The target is the bacterial small ribosomal subunit protein bS6.

Target sequence: MRRYETIYIANPNLDDEALKEVVAKFSDLIKKQKGSIIKIDEWGKRKMAYEVKRFDKGHYVLLDFCGLPEMVTELERNLKLDDRILKYSTVKIDEDVDPAELIVEEEKTEDSKENQVEEKQIESAEEA

Starting nanobody, numbered sequentially along the chain: EVQLVESGGGLVQAGGSLRLSCVASGITLGNGRHAWYRQPPGNERDWVATIIADFEVYADSVKGRFTVSRDNAKNTLYLQMNSLEPEDTATYYCWDFRYNIWGQGTLVTVSS

Modelled complex:
């Protein structure tokens, strides 16, 4: 399996329930495609460097997951077609990974849900 | 071996500009997640900016003044710092997510 990170920006006007539905949709899509989610990082509503679809803010979400390249293609197709998604991108992080080992490591760093992405990343990264 | 080396720090007057560089060796930066942090004297390390693929995210304290960028041909991460304030005085570190590697830091001092 390969490890990926997908970052996407959701419509800033979604309320908490609607944002949960967006996050659930794409995490469920990964699971349906036999992928494994390592971590979901919600970075919160943030101002963007430029307007996208007439918005200058959005809800930033980062998915850290494992799967096959075909799953990434399907994920990105669904992101592109969803009107609630302003922008997305996927990066391959690693190849030939064991998702079970990565999930255990992320559970040891359960403090990754903070507003400051980097503080949580420091704490989780220090143990890696 | 993976190594990150920051440079470009120094003394600058308030309102001035500096460009920091972070040269990677042993890895290719690519489109991976990389960040700048800073540690003010006597304080904890604070997040400054993150770049992943073509996404840039900034701490509120630096938004509009700082720009993170990456030049893959030179395998280098940059931080352009404009309109510097005395509160920006800190040691600046670059960070690579995949390997959890920090540079040694470069000191920026902003005088009033």

All structures here, and all verdicts on binding, come from computation rather than measurement.

## Variant 1: R33K, D54E, R98K

With R33K, D54E and R98K, predicted binding is reduced. The original binder residues form salt bridges to the target: Arg33 to Glu5, Asp54 to Lys87 and Arg98 to Asp94. Every charge is preserved, yet the model cannot place the variant reliably. Reach and geometry may matter as well as charge.

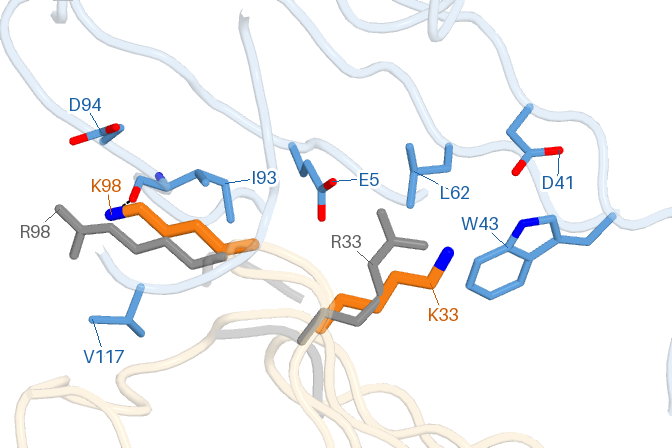
R33K and R98K near target Glu5, Trp43, Ile93 and Asp94, with old side chains gray, new ones orange and target residues blue. The close-ups each come from a single predicted structure, whose polar contacts are dashed; the description keeps to bonds found in a majority of the models.

## Variant 2: I52R, F55S, W95H

Combining I52R, F55S and W95H ranks lower than the start. In CDR2, Ile52 lies against target Glu5 and Ile7, while Phe55 covers Ile7, Ile9, Tyr60 and the Lys87–Ser89 stretch. Trp95 has no stable contact. No dependable pose emerges, plausibly because two hydrophobic contacts turn polar, but the substitutions cannot be separated.

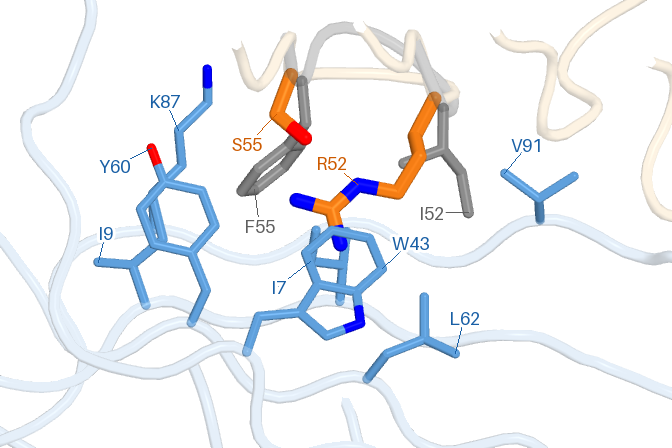
F55S and I52R overlaid on the earlier pose, near target Ile7, Ile9 and Tyr60.

## Variant 3: I52E

I52E alone makes the nanobody less likely to bind, by the model. A carboxylate replaces the hydrocarbon beside target Glu5 and Ile7, and the binding mode becomes uncertain. Charge repulsion and lost hydrophobic contact are both reasonable explanations.

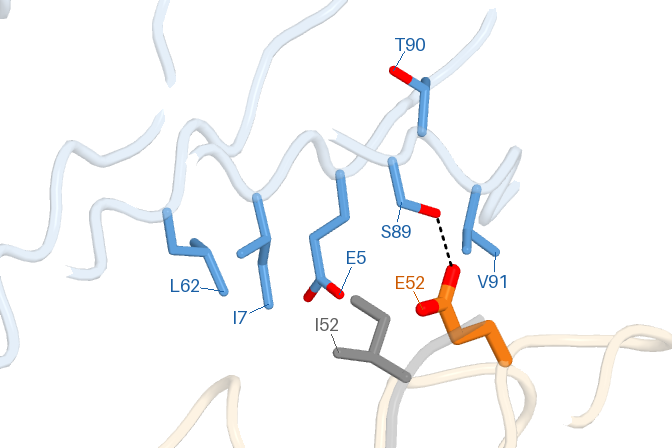
I52E with target Glu5, Ile7 and Val91.

## Variant 4: D54N, F97L, N100R

For D54N, F97L and N100R together, the modelled interface deteriorates. Asn54 lacks the charge that pairs with target Lys87, and Leu97 lacks the ring that rests on target Glu5. Binder Asn100 has no lasting contact to lose. The variant's placement is unclear, so the starting sequence remains the working design.

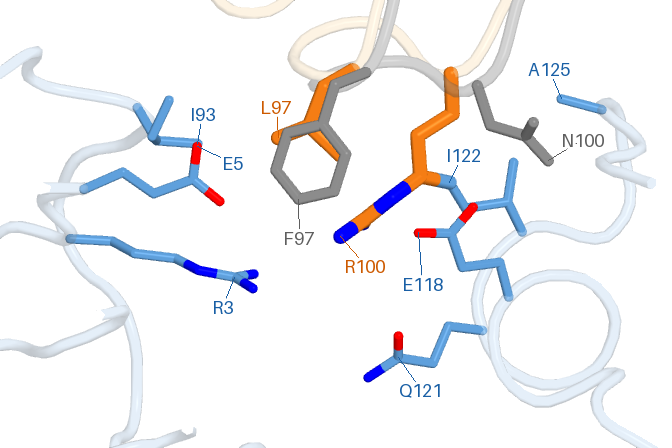
N100R and F97L with target Arg3, Glu5, Ile93 and Ile122.

## Variant 5: N31R

N31R, in CDR1, greatly improves predicted binding. Asn31 only leans on target Val91. Arg31 keeps that contact and adds hydrogen bonds to target Ser89 and the backbone of Thr90, probably because its long side chain can cover Val91 while delivering donors to the strand. The pose shifts, and framework Lys63 gains a hydrogen bond to the backbone of target Met48. This becomes the working design.

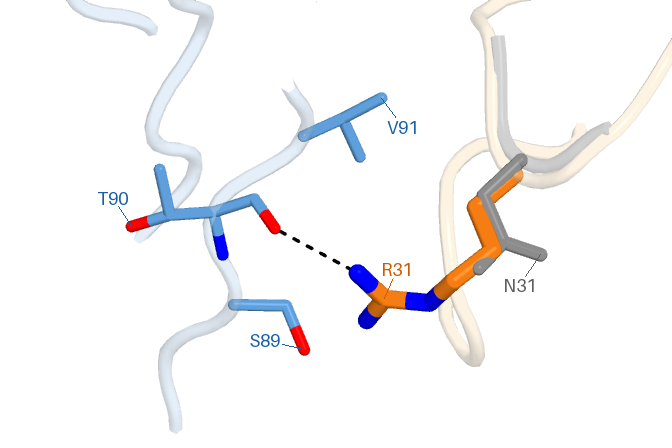
N31R with target Ser89, Thr90 and Val91.

## Variant 6: G32E

G32E ranks far below the working design. Binder Gly32 only grazes target Val91, and with glutamate there the model finds no trustworthy arrangement. A charged side chain may not fit, or CDR1 may need glycine's backbone freedom.

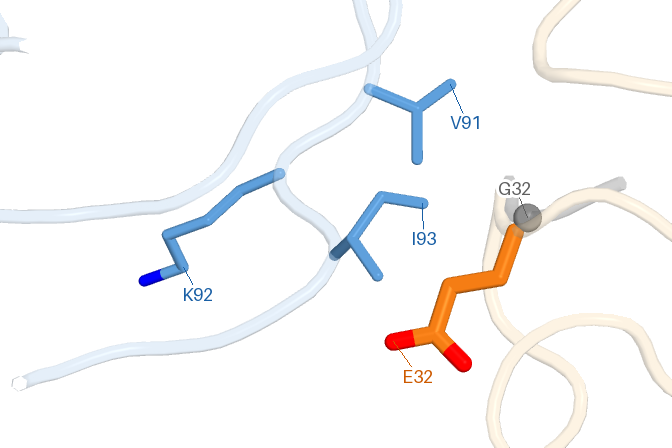
G32E with target Val91, Lys92 and Ile93.

## Variant 7: F55Y

With F55Y, predicted binding is sharply reduced. The binder's Phe55 ring sits against target Ile7, Ile9, Lys87, Tyr88 and Ser89. Tyrosine adds only a hydroxyl, yet leaves the complex poorly defined. The site may have neither room nor a hydrogen-bond partner for that group.

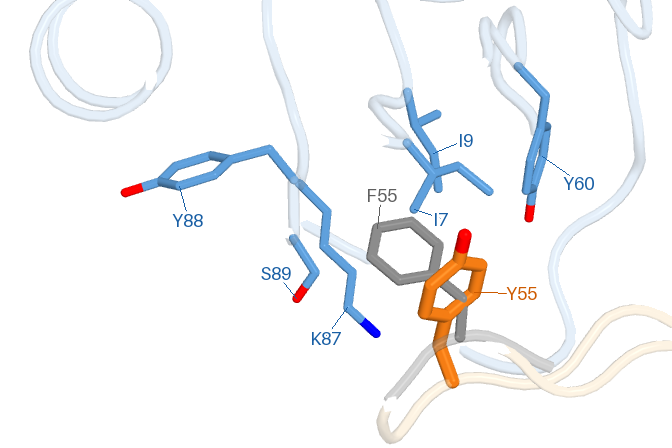
F55Y overlaid on the earlier pose, near target Ile7, Ile9, Lys87 and Tyr88.

## Variant 8: Y58K

Y58K leaves the nanobody much less likely to bind, by the model. Tyr58, in CDR2, just brushes target Ala49, but the lysine variant has no reliable pose. So slight a contact does not explain so large a loss.

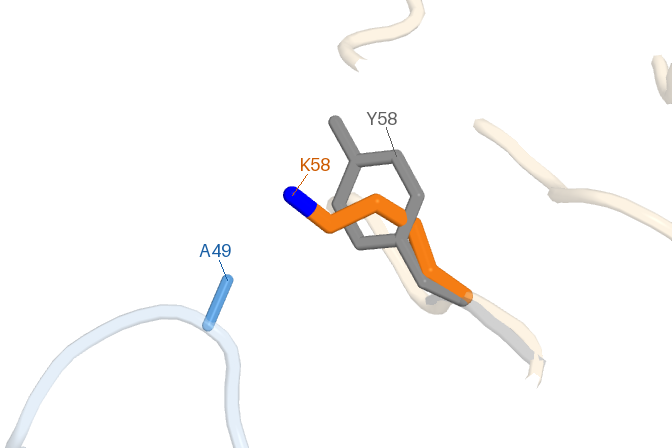
Y58K overlaid on the earlier pose, near target Ala49.

## Variant 9: N100Y

The N100Y variant ranks much lower. Asn100, in CDR3, makes no consistent contact with the target, yet tyrosine leaves the docking uncertain. The contacts offer no explanation, although loop shape could be involved.

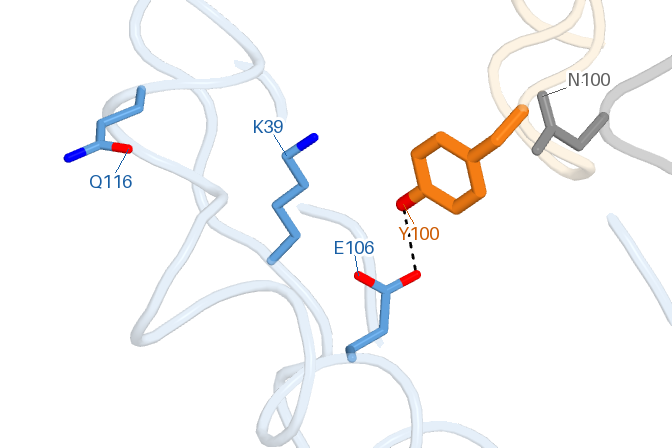
N100Y with target Lys39, Glu106 and Gln116.

## Variant 10: R33T

With R33T, the modelled interface deteriorates severely. In the working design, Arg33 forms a salt bridge with target Glu5 and lies along Trp43 and Leu62. Threonine is short and neutral, so it can presumably do neither job, and no clear binding mode remains.

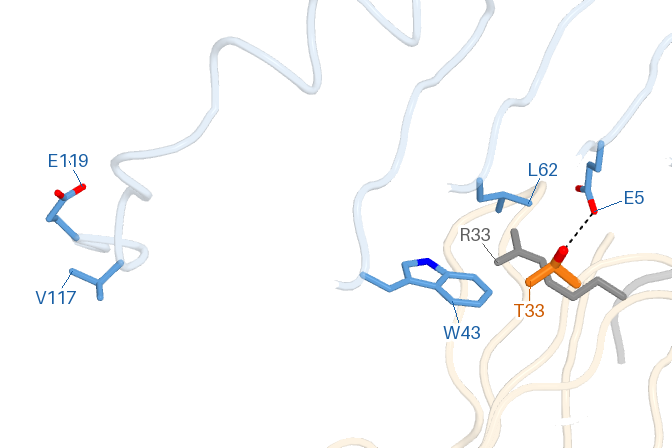
R33T with target Glu5, Trp43 and Leu62.

## Variant 11: H34M, V57I, Y99G

H34M, V57I and Y99G together improve predicted binding. In CDR2, Val57 touches only target Tyr60, whereas the larger Ile57 also reaches Trp43 and Arg46. Binder positions 34 and 99 make no steady contact before or after.

As the pose moves, binder Phe55 gains contact with target Tyr60. Binder Lys63 loses its hydrogen bond to Met48, and Arg98 loses both its bond to the Ile93 backbone and its salt bridge to Asp94. Broader hydrophobic contact may outweigh these losses, but no substitution is isolated. All three enter the working design.

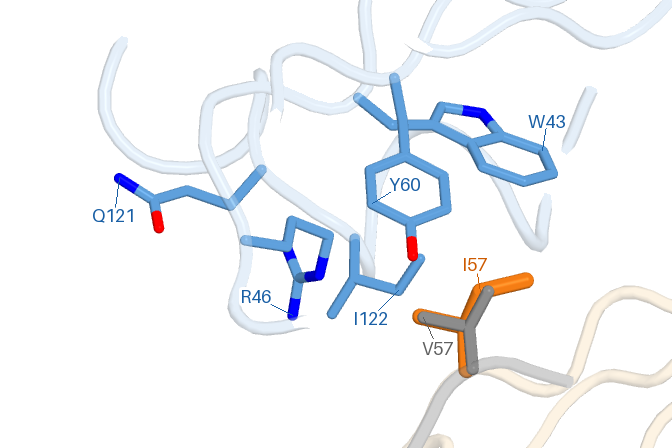
V57I with target Trp43, Arg46 and Tyr60.

## Variant 12: R31S

R31S strongly reduces predicted binding. Ser31 still meets target Val91 but lacks arginine's hydrogen bond to the Thr90 backbone, presumably for want of reach. The pose changes, and binder Asp54 loses hydrogen bonds to target Lys87 and Ser89.

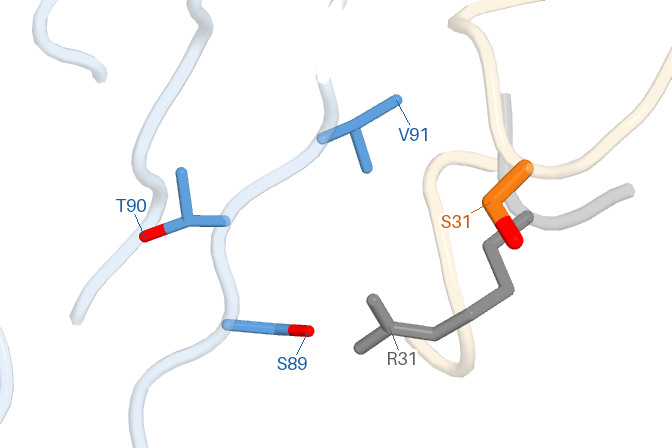
R31S with target Ser89, Thr90 and Val91.

## Variant 13: R31N

R31N, which restores the starting residue, ranks far lower. Asn31 hardly reaches target Val91 and makes no bond to Thr90, and in the shifted pose binder Asp54 again lets go of target Ser89. Both shorter polar residues fall behind, suggesting that arginine's length helps hold the nanobody in register.

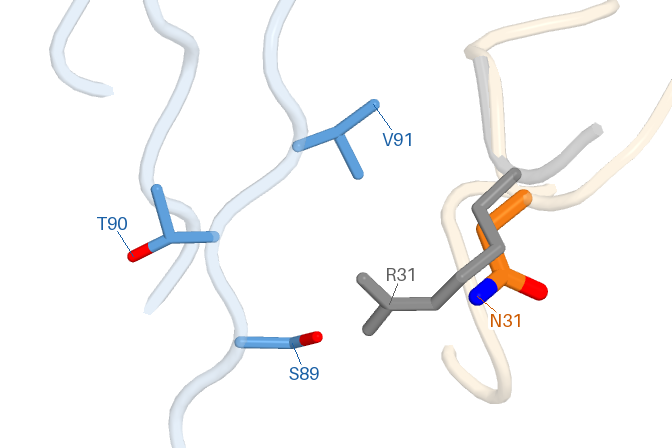
R31N with target Ser89, Thr90 and Val91.

## Variant 14: I52F

With I52F, the nanobody is more likely to bind, by the model. Phe52 retains isoleucine's contacts with target Glu5 and Ile7 and adds Thr6, Ser89 and Val91. A broad ring seems well suited to spanning these strands.

The pose adjusts, bringing binder Arg33 against target Leu62. Binder Asp54 gives up its backbone hydrogen bond to Lys87, Phe55 leaves Tyr60, and Ile57 leaves Arg46. Phe52 joins the working design.

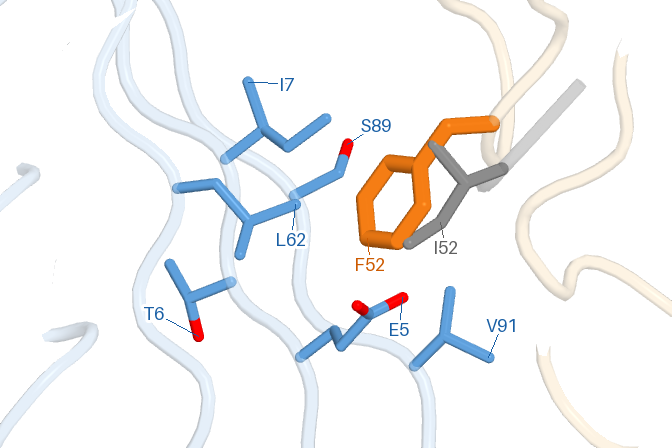
I52F with target Glu5, Thr6, Ile7, Ser89 and Val91.

## Variant 15: F52M, I57F, F97N

Under F52M, I57F and F97N, the modelled interface deteriorates markedly. Met52 gains target Leu62 but loses Thr6 and Ser89, while Phe57 adds Ile7. Asn97 trades phenylalanine's contacts with target Arg3, Glu5 and Ile93 for a hydrogen bond to Glu5.

In the altered pose, binder Arg31 bonds to target Ser89, but Asp54 loses its links to Lys87 and Ser89, and Lys63 leaves target Lys47. The new contacts apparently do not repay the losses.

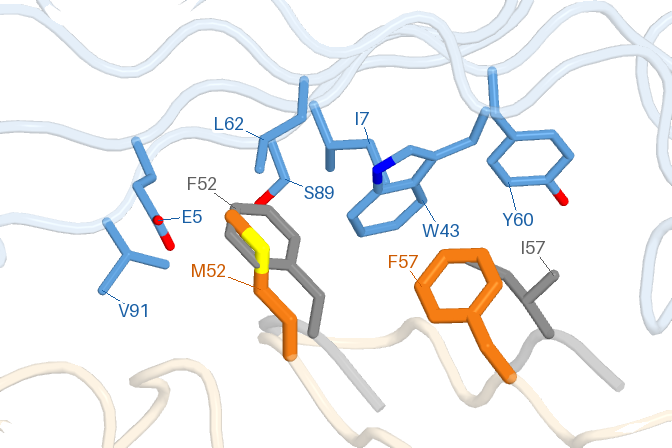
F52M and I57F with target Ile7, Trp43, Tyr60 and Leu62.

## Variant 16: R98V

R98V ranks well below the working design. Valine, like arginine at this CDR3 position, rests on target Ile93, so the local contact does not explain the drop. The pose does move, breaking hydrogen bonds from binder Arg31 to target Thr90 and from binder Asp54 to target Ser89. The cost may therefore be indirect.

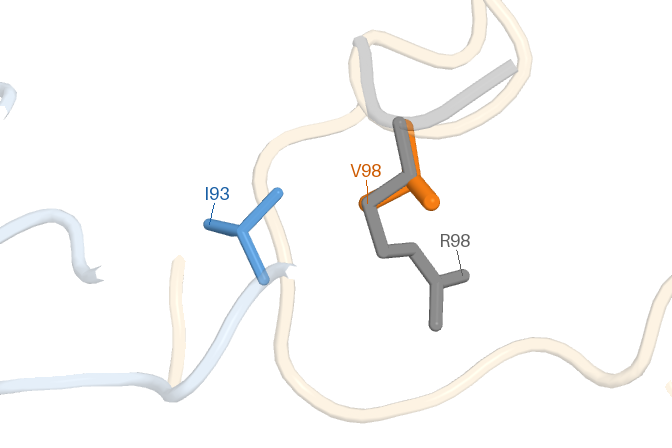
R98V with target Ile93.

## Variant 17: R33Q, F52S, F55Y

When R33Q, F52S and F55Y are combined, predicted binding falls steeply. Gln33 has no charge to pair with target Glu5, Ser52 lacks the ring that spans Ile7 and Val91, and Tyr55 repeats a substitution already unfavorable alone. The model settles on no convincing complex, and each change could contribute.

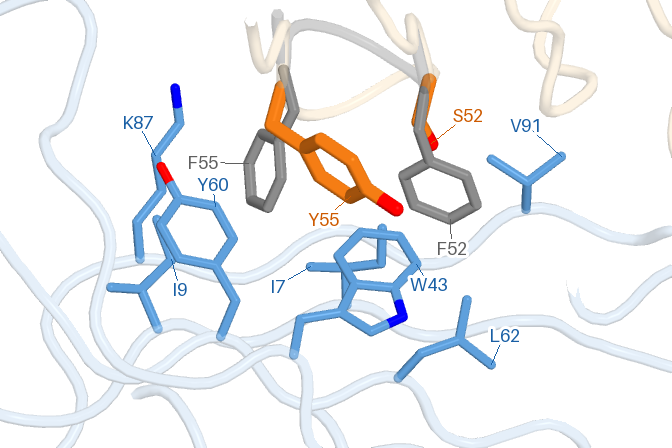
F55Y and F52S overlaid on the earlier pose, near target Ile7, Ile9, Lys87 and Val91.

## Variant 18: F52M

F52M by itself makes binding much less likely, by the model. Met52 keeps target Glu5, Ile7 and Val91 and gains Leu62, but loses Thr6 and Ser89. The pose shifts, and binder Arg33 parts from Leu62. Hydrophobicity alone seems insufficient, since a flexible chain does not reproduce the ring's flat coverage.

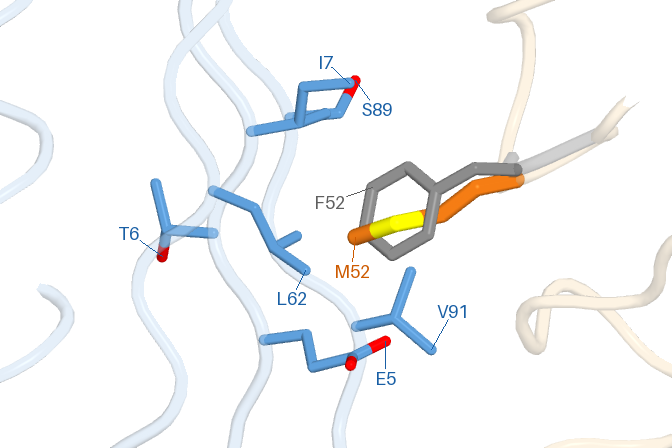
F52M with target Thr6, Ile7, Leu62 and Ser89.

## What bS6 wants from a binder

The best design is variant 14, which carries N31R, H34M, I52F, V57I and Y99G. It ranks far above the start, and its interface is predicted with confidence.

Final sequence: EVQLVESGGGLVQAGGSLRLSCVASGITLGRGRMAWYRQPPGNERDWVATIFADFEIYADSVKGRFTVSRDNAKNTLYLQMNSLEPEDTATYYCWDFRGNIWGQGTLVTVSS

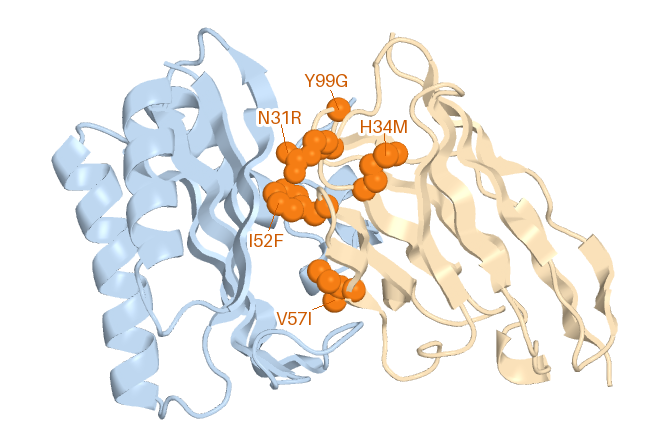
The final complex, with the target pale blue, the binder pale orange and side chains that differ from the start as orange spheres.

The predictions favor hydrophobic coverage of the target's strands. Binder position 52 does best with phenylalanine, spanning target Glu5 to Ile7, Ser89 and Val91, and position 55 prefers phenylalanine to tyrosine beside Ile7 and Ile9. Binder Ile57 covers target Trp43 and Tyr60, and Phe97 covers Arg3, Glu5 and Ile93, though neither position was tested alone.

Around these, the model favors long arginines in the binder: Arg31 for the target's Thr90 backbone and Val91, Arg33 for Glu5, Trp43 and Leu62, and Arg98 beside Ile93. Binder Asp54, also changed only in combination, pairs with target Lys87 and Ser89.

The predictions argue against shortening those arginines, placing an acid or methionine at binder position 52, or adding a hydroxyl at 55. They also urge caution at binder Gly32, Tyr58 and Asn100, where substitutions are costly despite little or no direct contact.